A nanobody against an RTX toxin-activating acyltransferase

The target is an RTX toxin-activating lysine-acyltransferase from Pseudomonadota, a type of enzyme that attaches fatty acyl groups to toxin precursors. The site takes in its strand from F45 to L49, the neighboring helix bearing A104 and D108, the loop from C112 to L115, and a patch around W61, W63 and N85.

Target sequence: MSDIDLYAGIGYALELLARSDYHRAFPASPYIAVEILPPLNRGQFRFYLADDHVPQGMVTWAWLDGAVEEEILQTCRALHAHEWNCGPCLFINDFIAPHGNSRAVIHDLKSCGFLTERVSGIRRHRDGSLRCVKNSRVRLGQPPGSRQSSKTMR

Starting nanobody sequence: QVQLVESGGGLVQAGGSLRLSCAASGRTDIILQMGWFRQAPGKERDIVAAISMRRDFTYYADSVKGRFTISRDNAKNTVYLQMNSLKPEDTAVYYCNALLSGLVNLSNSNSWGQGTQVTVSS

Structure prediction before any mutation:
């Protein structure tokens, strides 16, 4: 990843964090260091832009070892830097769509062909408490123009 | 922006073999994974096989394990699907797909090829 791509990614992340009611409660500098830079440096991210290049959302993910995944889902701790690509289990770390674009981001994730037998992730309430734990089998590829099929990614 | 071009489809008798190719061009540095999906008439598109471009990982659907092999040539930004012991049930349009990192436009985020027809007779 070039230096320009990394800096643009940090800028996009900062804007989305500031506009997210949930994420603005976190100190930005530690959040970027722990939650944003590792997936950006590994290319394990997507930013969703509008036609005017304004960021509308982002997703970051990790590939976890089974034991690490179990620990994260149970304790809700942050990933250590070495854990972002340590196994075969897809874990959605951050999903940010502060302007109501969550349907569009979810549609893109279902269309882009992630290969996994299951997907996990942690959702939190605005006060930081655990909202839900997802662990479901997901088929993420849909052809252009295909009618959606309500699969397990929830 | 990534373009995917499939080739190698065609008509083959049951028990035969075909080799599909998918060449990627454009921003190939952001490709994390490439794979093959197929869609038979009247059915939904299903995954066939995939390979990570950055990890040592491959995946095969149960229906093709032992018969199909996915491989990559990173120098050519190309993935291959070797299909052996073909059955009539393998008849479908085969689509190449690339999982991308980075920046996407919400109005145009498609990462699929146009498809190549595979027909297995008898």
């Amino acid at each position: 990843m070039s230096d320009i791509d990394l800096y643009a990614g940090i800028g996009y992340a900062l804007e989305l964090l500031a506009r997210s009611d949930y994420h603005r409660a976190f100190p930005a500098s530690p959040y970027i260091a722990v939650e944003i830079l590792p997936p950006l440096n590994r290319g394990q991210f997507r930013f969703y832009l509008a036609d005017d290049h304004v960021p509308q959302g982002m997703v970051t993910w990790a590939w976890l070892d089974g034991a690490v995944e179990e620990e994260i889902l149970q304790t809700c701790r942050a990933l250590h830097a070495h854990e972002w690509n340590c196994g075969p289990c897809l874990f959605i770390n951050d999903f940010i769509a502060p302007h109501g674009n969550s349907r569009a981001v979810i549609h893109d994730l279902k269309s882009c062909g992630f290969l996994t037998e299951r997907v996990s992730g942690i959702r939190r309430h605005r006060d930081g408490s655990l909202r839900c734990v997802k662990n479901s089998r997901v088929r993420l590829g849909q052809p252009p123009g295909s009618r959606q099929s309500s699969k397990t990614m929830r | 922006q990534v373009q995917l071009v499939e080739s190698g489809g065609g008509l083959v008798q049951a028990g035969g073999s075909l080799r599909l190719s998918c060449a990627a061009s454009g921003r190939t540095d952001i490709i994390l994974q490439m794979g093959w999906f197929r869609q038979a008439p009247g059915k939904e598109r299903d995954i066939v096989a995939a390979i990570s471009m950055r990890r040592d990982f491959t995946y095969y659907a149960d229906s093709v394990k032992g018969r199909f092999t996915i491989s990559r040539d990173n120098a050519k930004n190309t993935v291959y699907l070797q299909m052996n012991s073909l059955k009539p049930e393998d008849t479908a349009v085969y689509y190449c797909n690339a999982l991308l990192s980075g920046l996407v436009n919400l109005s145009n985020s498609n990462s699929w090829g146009q498809g190549t027809q595979v027909t297995v007779s008898s």

Residues are numbered sequentially along each chain, not by an antibody scheme. All structures and binding outcomes here are computed, and none comes from an experiment. Each candidate carries edits to the incumbent, the best nanobody so far, and is compared with it.

The first candidate combines L32P in CDR1 with R55Y in CDR2. L32 rests on the target's W61, while R55 lies against its W63 and hydrogen-bonds to its N85 and G87 backbone. The pair is predicted to diminish binding, and no reliable pose emerges. Proline may distort the loop, or tyrosine may fail to replace arginine's hydrogen bonds.

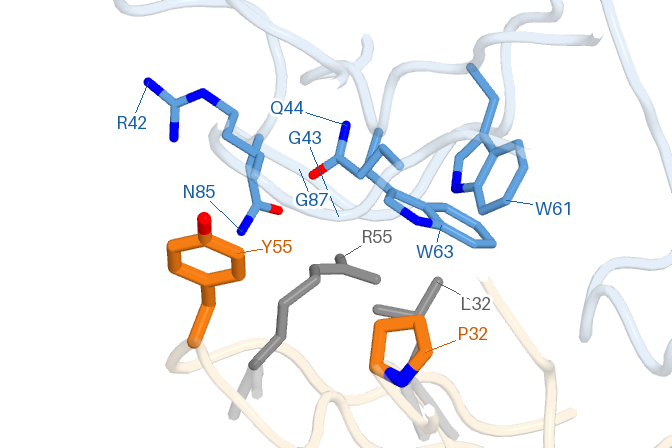
L32P and R55Y near the target's W61, W63, N85 and G87, with old side chains gray, new ones orange and target residues blue. Only one of the repeated predictions is pictured each time, with dashes for its possible hydrogen bonds; some don't hold up in repeat predictions, and the text doesn't count them.

L99V and L100I alter CDR3, where L99 touches the target's C112 and F114, and the backbone of L100 bonds to its R46. Predicted binding hardly changes, so the incumbent stays. V99 meets the target's C112 and G113, and I100 keeps the backbone bond, which needs no particular side chain. A framework salt bridge to the target's R139 disappears.

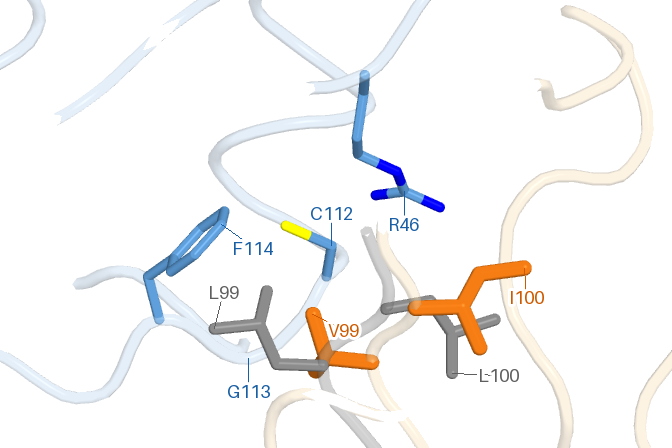
L99V and L100I beside the target's R46, C112, G113 and F114.

Next come F57L and L103I. F57 in CDR2 only grazes the target's L115, and L103 in CDR3 sits against its Y12 and F47. Together the edits are predicted to boost binding, and both are carried forward. L57 now packs against the target's L115, while I103 adds its L49 to the aromatic contacts. Either hydrophobic surface could be better filled.

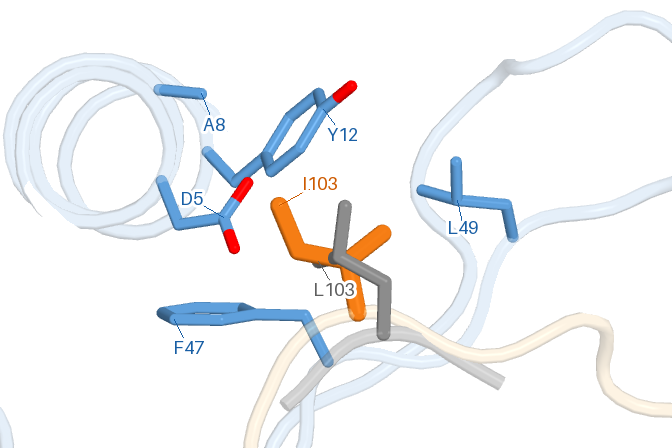
L103I among the target's Y12, F47 and L49.

Q33L replaces a CDR1 glutamine that hydrogen-bonds to the target's G113 backbone and touches its L115. This single edit is predicted to diminish binding, leaving the pose uncertain. A purely hydrocarbon side chain probably sits poorly beside the polar backbone of that loop.

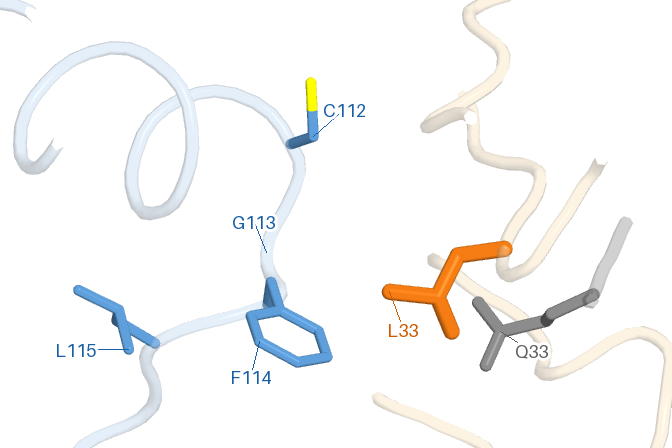
Q33L by the target's loop from C112 to L115.

L100D and V104S change residues whose backbones bond to the target's strand, L100 at R46 and V104 at F47 and L49. V104 also leans on the target's Y48. The model predicts sharply diminished binding and finds no dependable pose. Aspartate and serine favor extended strands less than the residues they replace and offer less nonpolar surface, so the pairing may suffer.

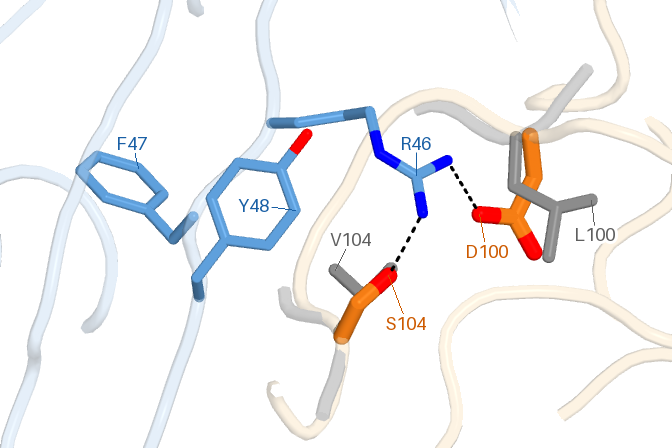
L100D and V104S along the target's R46, F47 and Y48.

In CDR3, S109P removes a serine that hydrogen-bonds to the target's D108 and, through its backbone, to the target's R46. The edit is predicted to boost binding and joins the incumbent. Proline keeps the backbone bond and packs against D108, and the framework's E44 reaches the target's S146. The ring plausibly holds the loop in a suitable shape.

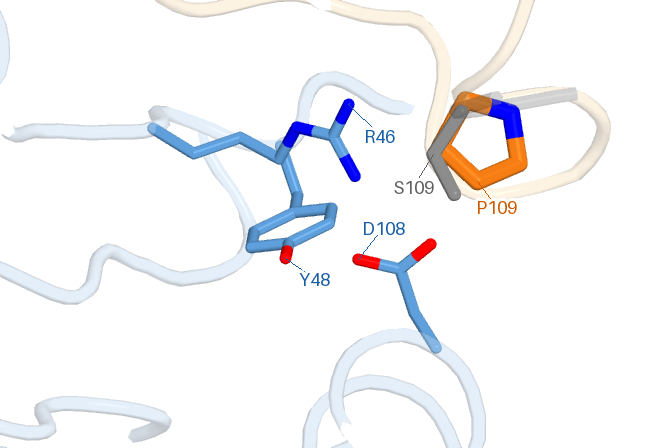
S109P with the target's R46, Y48 and D108.

S52L and Y59Q both lie in CDR2 near the target's L115, which S52 brushes and Y59 packs against. Binding is predicted to diminish. In a shifted pose, L52 takes up the target's W63 as the binder's R55 loses it, and Q59 only skims the target's L115 and T116. The leucine may crowd out the arginine, or the aromatic ring may be missed.

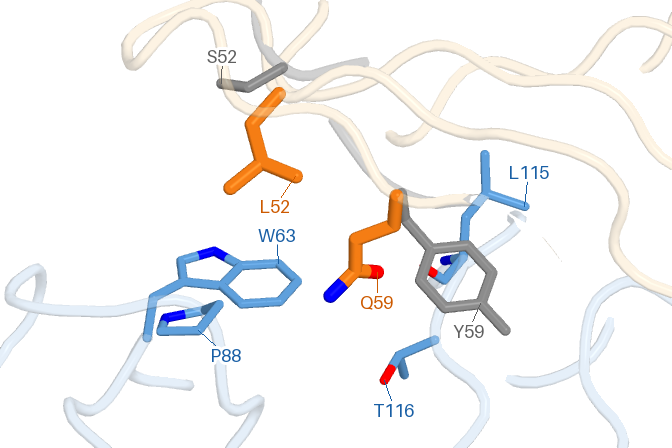
S52L and Y59Q near the target's W63, P88, L115 and T116, with the old binder laid onto the new pose.

Another candidate pairs Q33M with S107M. Q33 contacts the target's G113 backbone and L115, whereas S107 in CDR3 scarcely reaches its D51. The prediction is greatly diminished binding, without a trustworthy pose. This echoes the trouble with a nonpolar residue at binder position 33, although S107M may contribute.

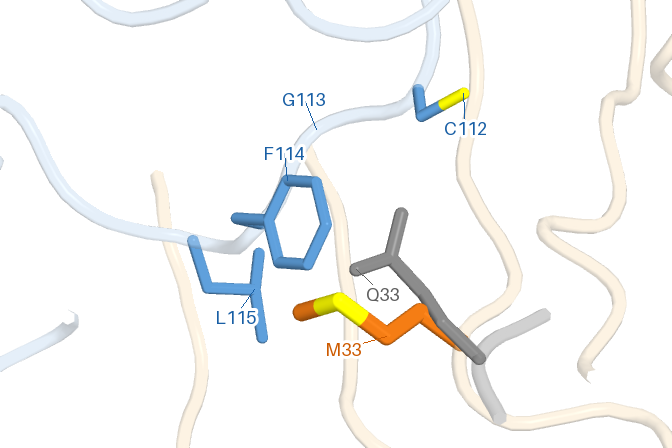
Q33M beside the target's C112, G113, F114 and L115.

N105K exchanges a CDR3 asparagine that hydrogen-bonds to the target's D51. It is predicted to leave binding much as it was and is not kept. Despite its opposite charge, lysine forms no salt bridge with D51, making only faint contact there and with the target's L49 and H53. The binder's S107 bonds to D51 instead, perhaps compensating.

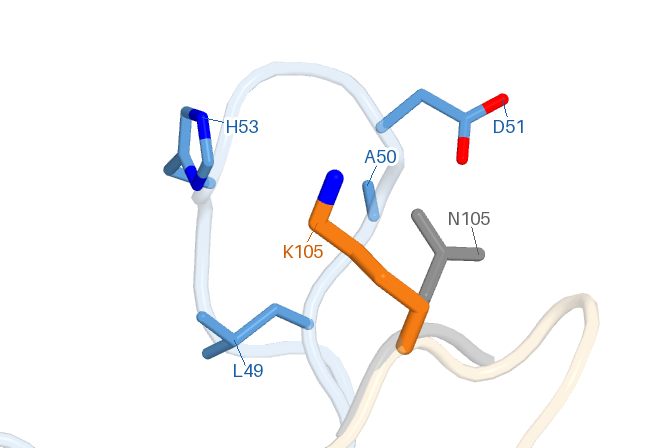
N105K near the target's L49, D51 and H53.

L106Y is tried with S107R. L106 nestles among the target's Y48, Q56, N101 and A104 and bonds backbone to backbone with its L49, while S107 lightly touches its D51. No real change in binding is predicted, and the incumbent stands. The pose moves, but tyrosine keeps leucine's partners and arginine finds no lasting one. The hollow seems to accept a ring without rewarding it.

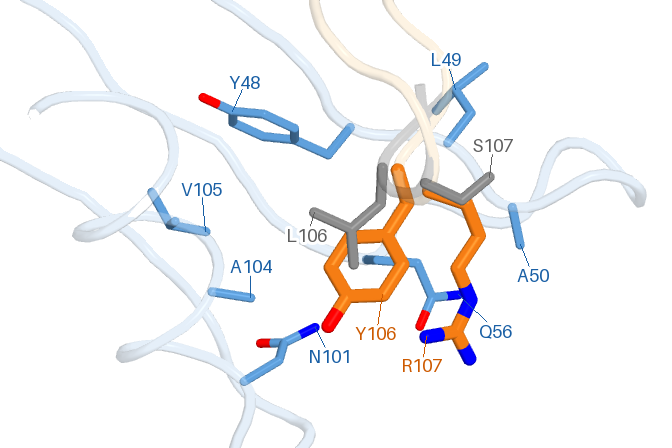
L106Y and S107R with the target's Y48, L49, Q56, N101 and A104.

Y59F and P109A affect a tyrosine lying on the target's L115 and a proline contacting its R46 and D108. They are predicted to diminish binding. Both replacements keep those contacts, and alanine even adds the target's Y48, though the binder's E44 leaves the target's S146. The contacts explain little, but losing proline's rigidity is one possible cause.

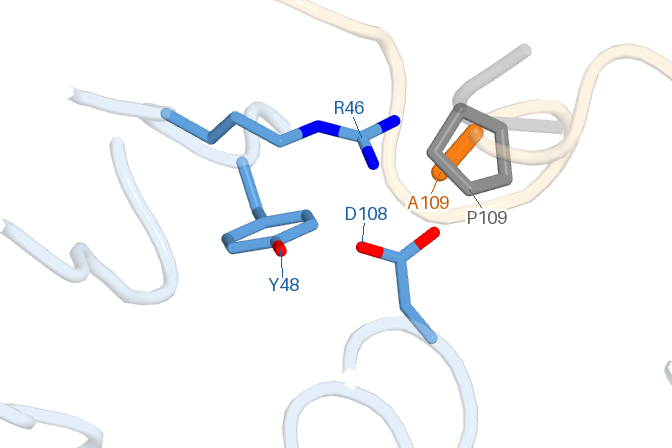
P109A beside the target's R46, Y48 and D108.

L99V returns, now with N105S. L99 packs against the target's C112 and F114, and N105 bonds to its D51. The combination is predicted to boost binding greatly and becomes the incumbent. V99 keeps only C112, and S105 barely meets the target's L49 and D51. Elsewhere, the binder's A50 settles on the target's L115 and its R54 bonds to the target's G43 backbone, while its Q33 loses the bond to G113. These exchanges do not readily explain so large a gain, and neither edit is isolated.

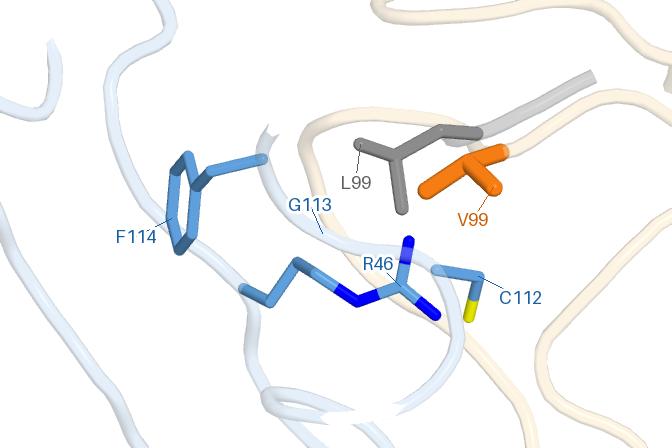
L99V by the target's R46, C112, G113 and F114.

S52D and R55N revisit CDR2, where S52 grazes the target's L115 and R55 engages its W63, N85 and G87. Predicted binding is severely diminished. The pose shifts, N55 has no stable partner, D52 still barely reaches L115, and the binder's R54 loses its backbone bond. Asparagine is probably too short to do arginine's work, and the added negative charge may also hurt.

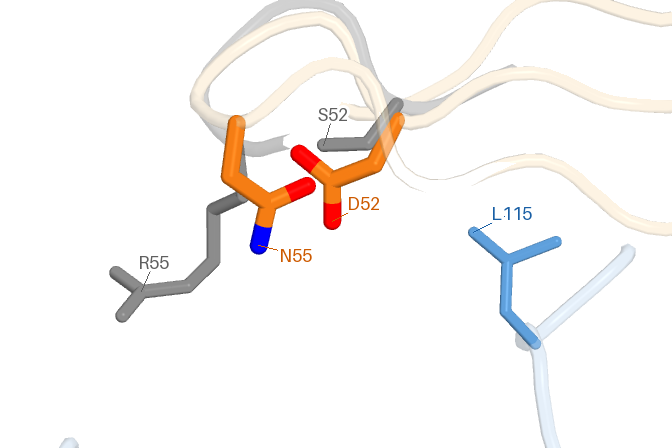
S52D and R55N with the target's L115, the old binder laid onto the new pose.

Q33S and V99F face the same target loop, Q33 touching L115 and V99 touching C112. The model predicts a boost in binding, and both enter the incumbent. S33 retains L115 and hydrogen-bonds to the C112 backbone. F99 spans the target's R46, D108, L109 and G113, and the binder's Y59 gains the target's L140. The small serine may leave room for the ring to fill the space between strand and helix.

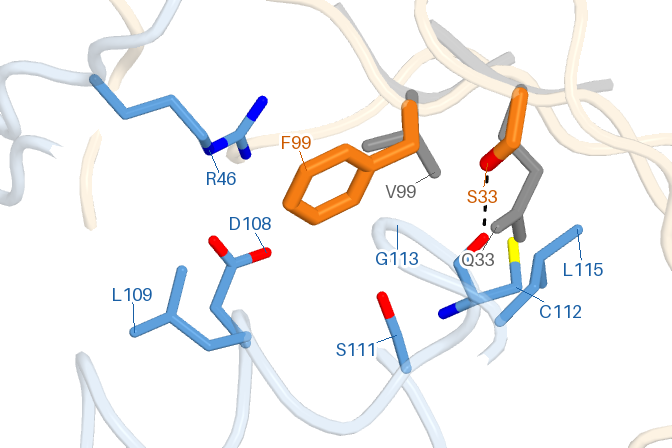
Q33S and V99F among the target's R46, D108, L109, C112, G113 and L115.

S101Y accompanies the reversion I103L. S101 touches the target's G43, and I103 its Y12, F47 and L49. Binding is predicted to stay about level, so neither is adopted. Tyrosine adds the target's F45, while leucine gives up L49 and the binder's S107 loses its bond to the target's D51. Gains and losses may cancel.

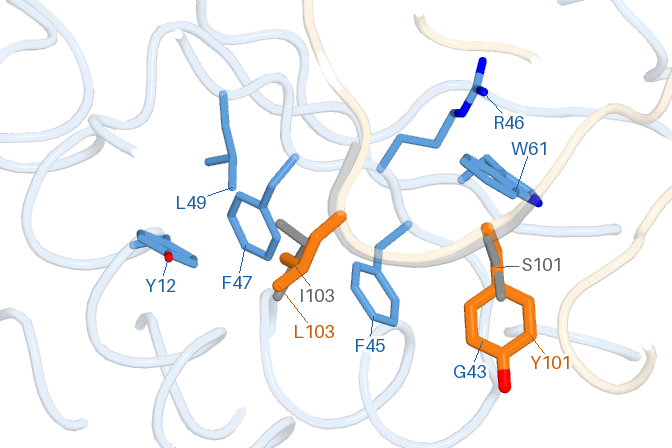
S101Y and I103L near the target's Y12, G43, F45, F47 and L49.

S33E and F99I replace the serine bonded to the target's C112 backbone and the ring lodged between its strand and helix. This is predicted to diminish binding. E33 retains only the target's L115, and I99 only its C112. Charged glutamate cannot donate serine's hydrogen bond, and isoleucine apparently lacks the ring's reach.

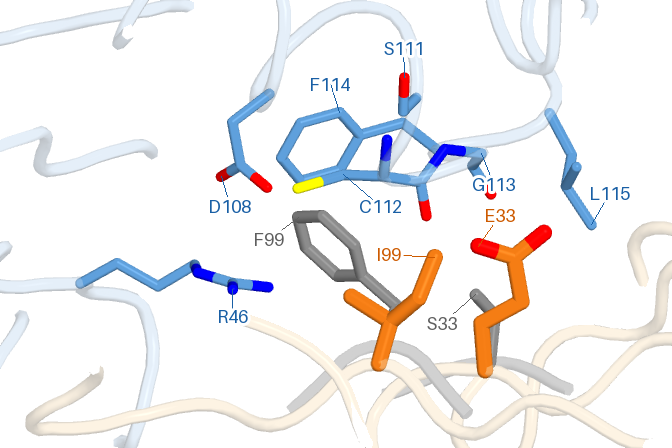
S33E and F99I with the target's R46, D108, C112, G113 and L115.

L32I comes with G102L. L32 lies on the target's W61, and the backbone of G102 pairs with its F45 and F47. Diminished binding is predicted. Those contacts survive, and L102 adds packing on the target's M1, D5 and F45, but the binder's S33 loses its hydrogen bond and its S101 leaves the target's G43. Bulk in place of glycine may nudge the loops out of position.

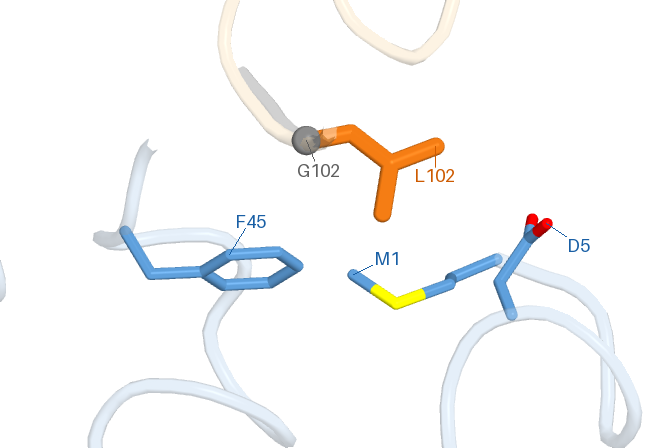
G102L against the target's M1, D5 and F45.

R55W and F99V change the arginine contacting the target's W63, N85 and G87, and the phenylalanine contacting its R46, D108, L109 and G113. The pair is predicted to diminish binding markedly. W55 packs on the target's W63 and P88 without arginine's hydrogen bonds, and V99 reaches only its C112. The binder's R54 takes over contacts with W63 and N85, seemingly too little to offset the losses.

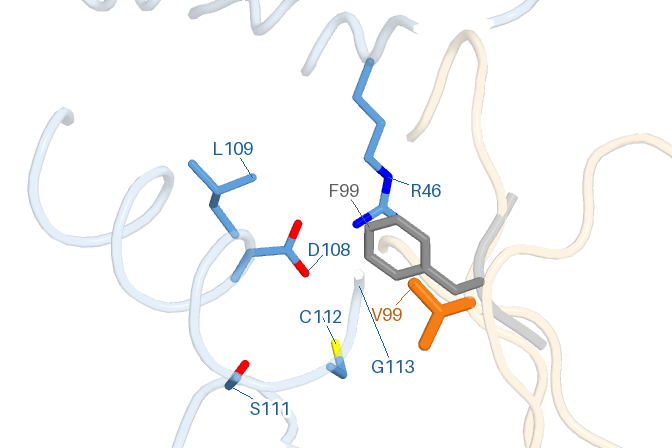
F99V near the target's R46, D108, L109, C112 and G113.

The best design overall carries Q33S, F57L, L99F, L103I, N105S and S109P. It has a confidently modelled interface and is predicted to bind far better than the starting nanobody.

Final nanobody sequence: QVQLVESGGGLVQAGGSLRLSCAASGRTDIILSMGWFRQAPGKERDIVAAISMRRDLTYYADSVKGRFTISRDNAKNTVYLQMNSLKPEDTAVYYCNAFLSGIVSLSNPNSWGQGTQVTVSS

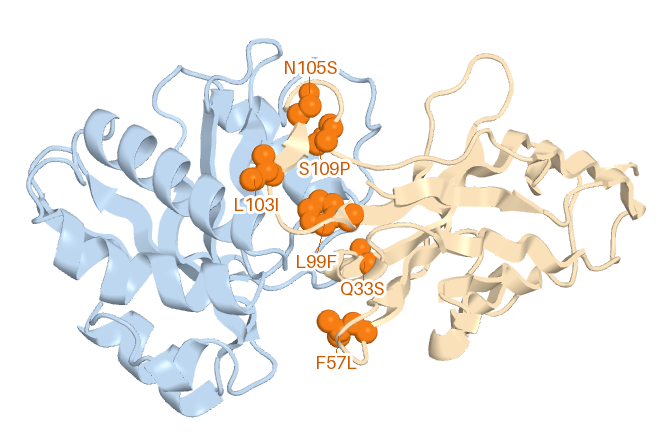
The whole final complex, with the target pale blue, the binder pale orange and side chains that differ from the start as orange spheres.

The predictions favor a CDR3 that pairs backbone to backbone with the target's strand from F45 to L49. They favor hydrophobic residues at binder positions 100, 103, 104 and 106, glycine at 102 and proline at 109. Against the target's helix and adjoining loop, they favor phenylalanine at binder position 99 together with a small hydrogen-bond donor at 33. In CDR2, they favor leucine at 57, tyrosine at 59 and arginine at 55, which combines packing on the target's W63 with hydrogen bonds to its N85 and G87.

Predicted binding suffers with nonpolar or acidic residues at binder position 33, with polar replacements at 100 and 104 together, and in every candidate that replaces R55. Positive charge near the target's D51 brings no predicted gain. Most of these preferences rest on paired edits, and only the benefit of S109P, the cost of Q33L and the neutrality of N105K are computed in isolation.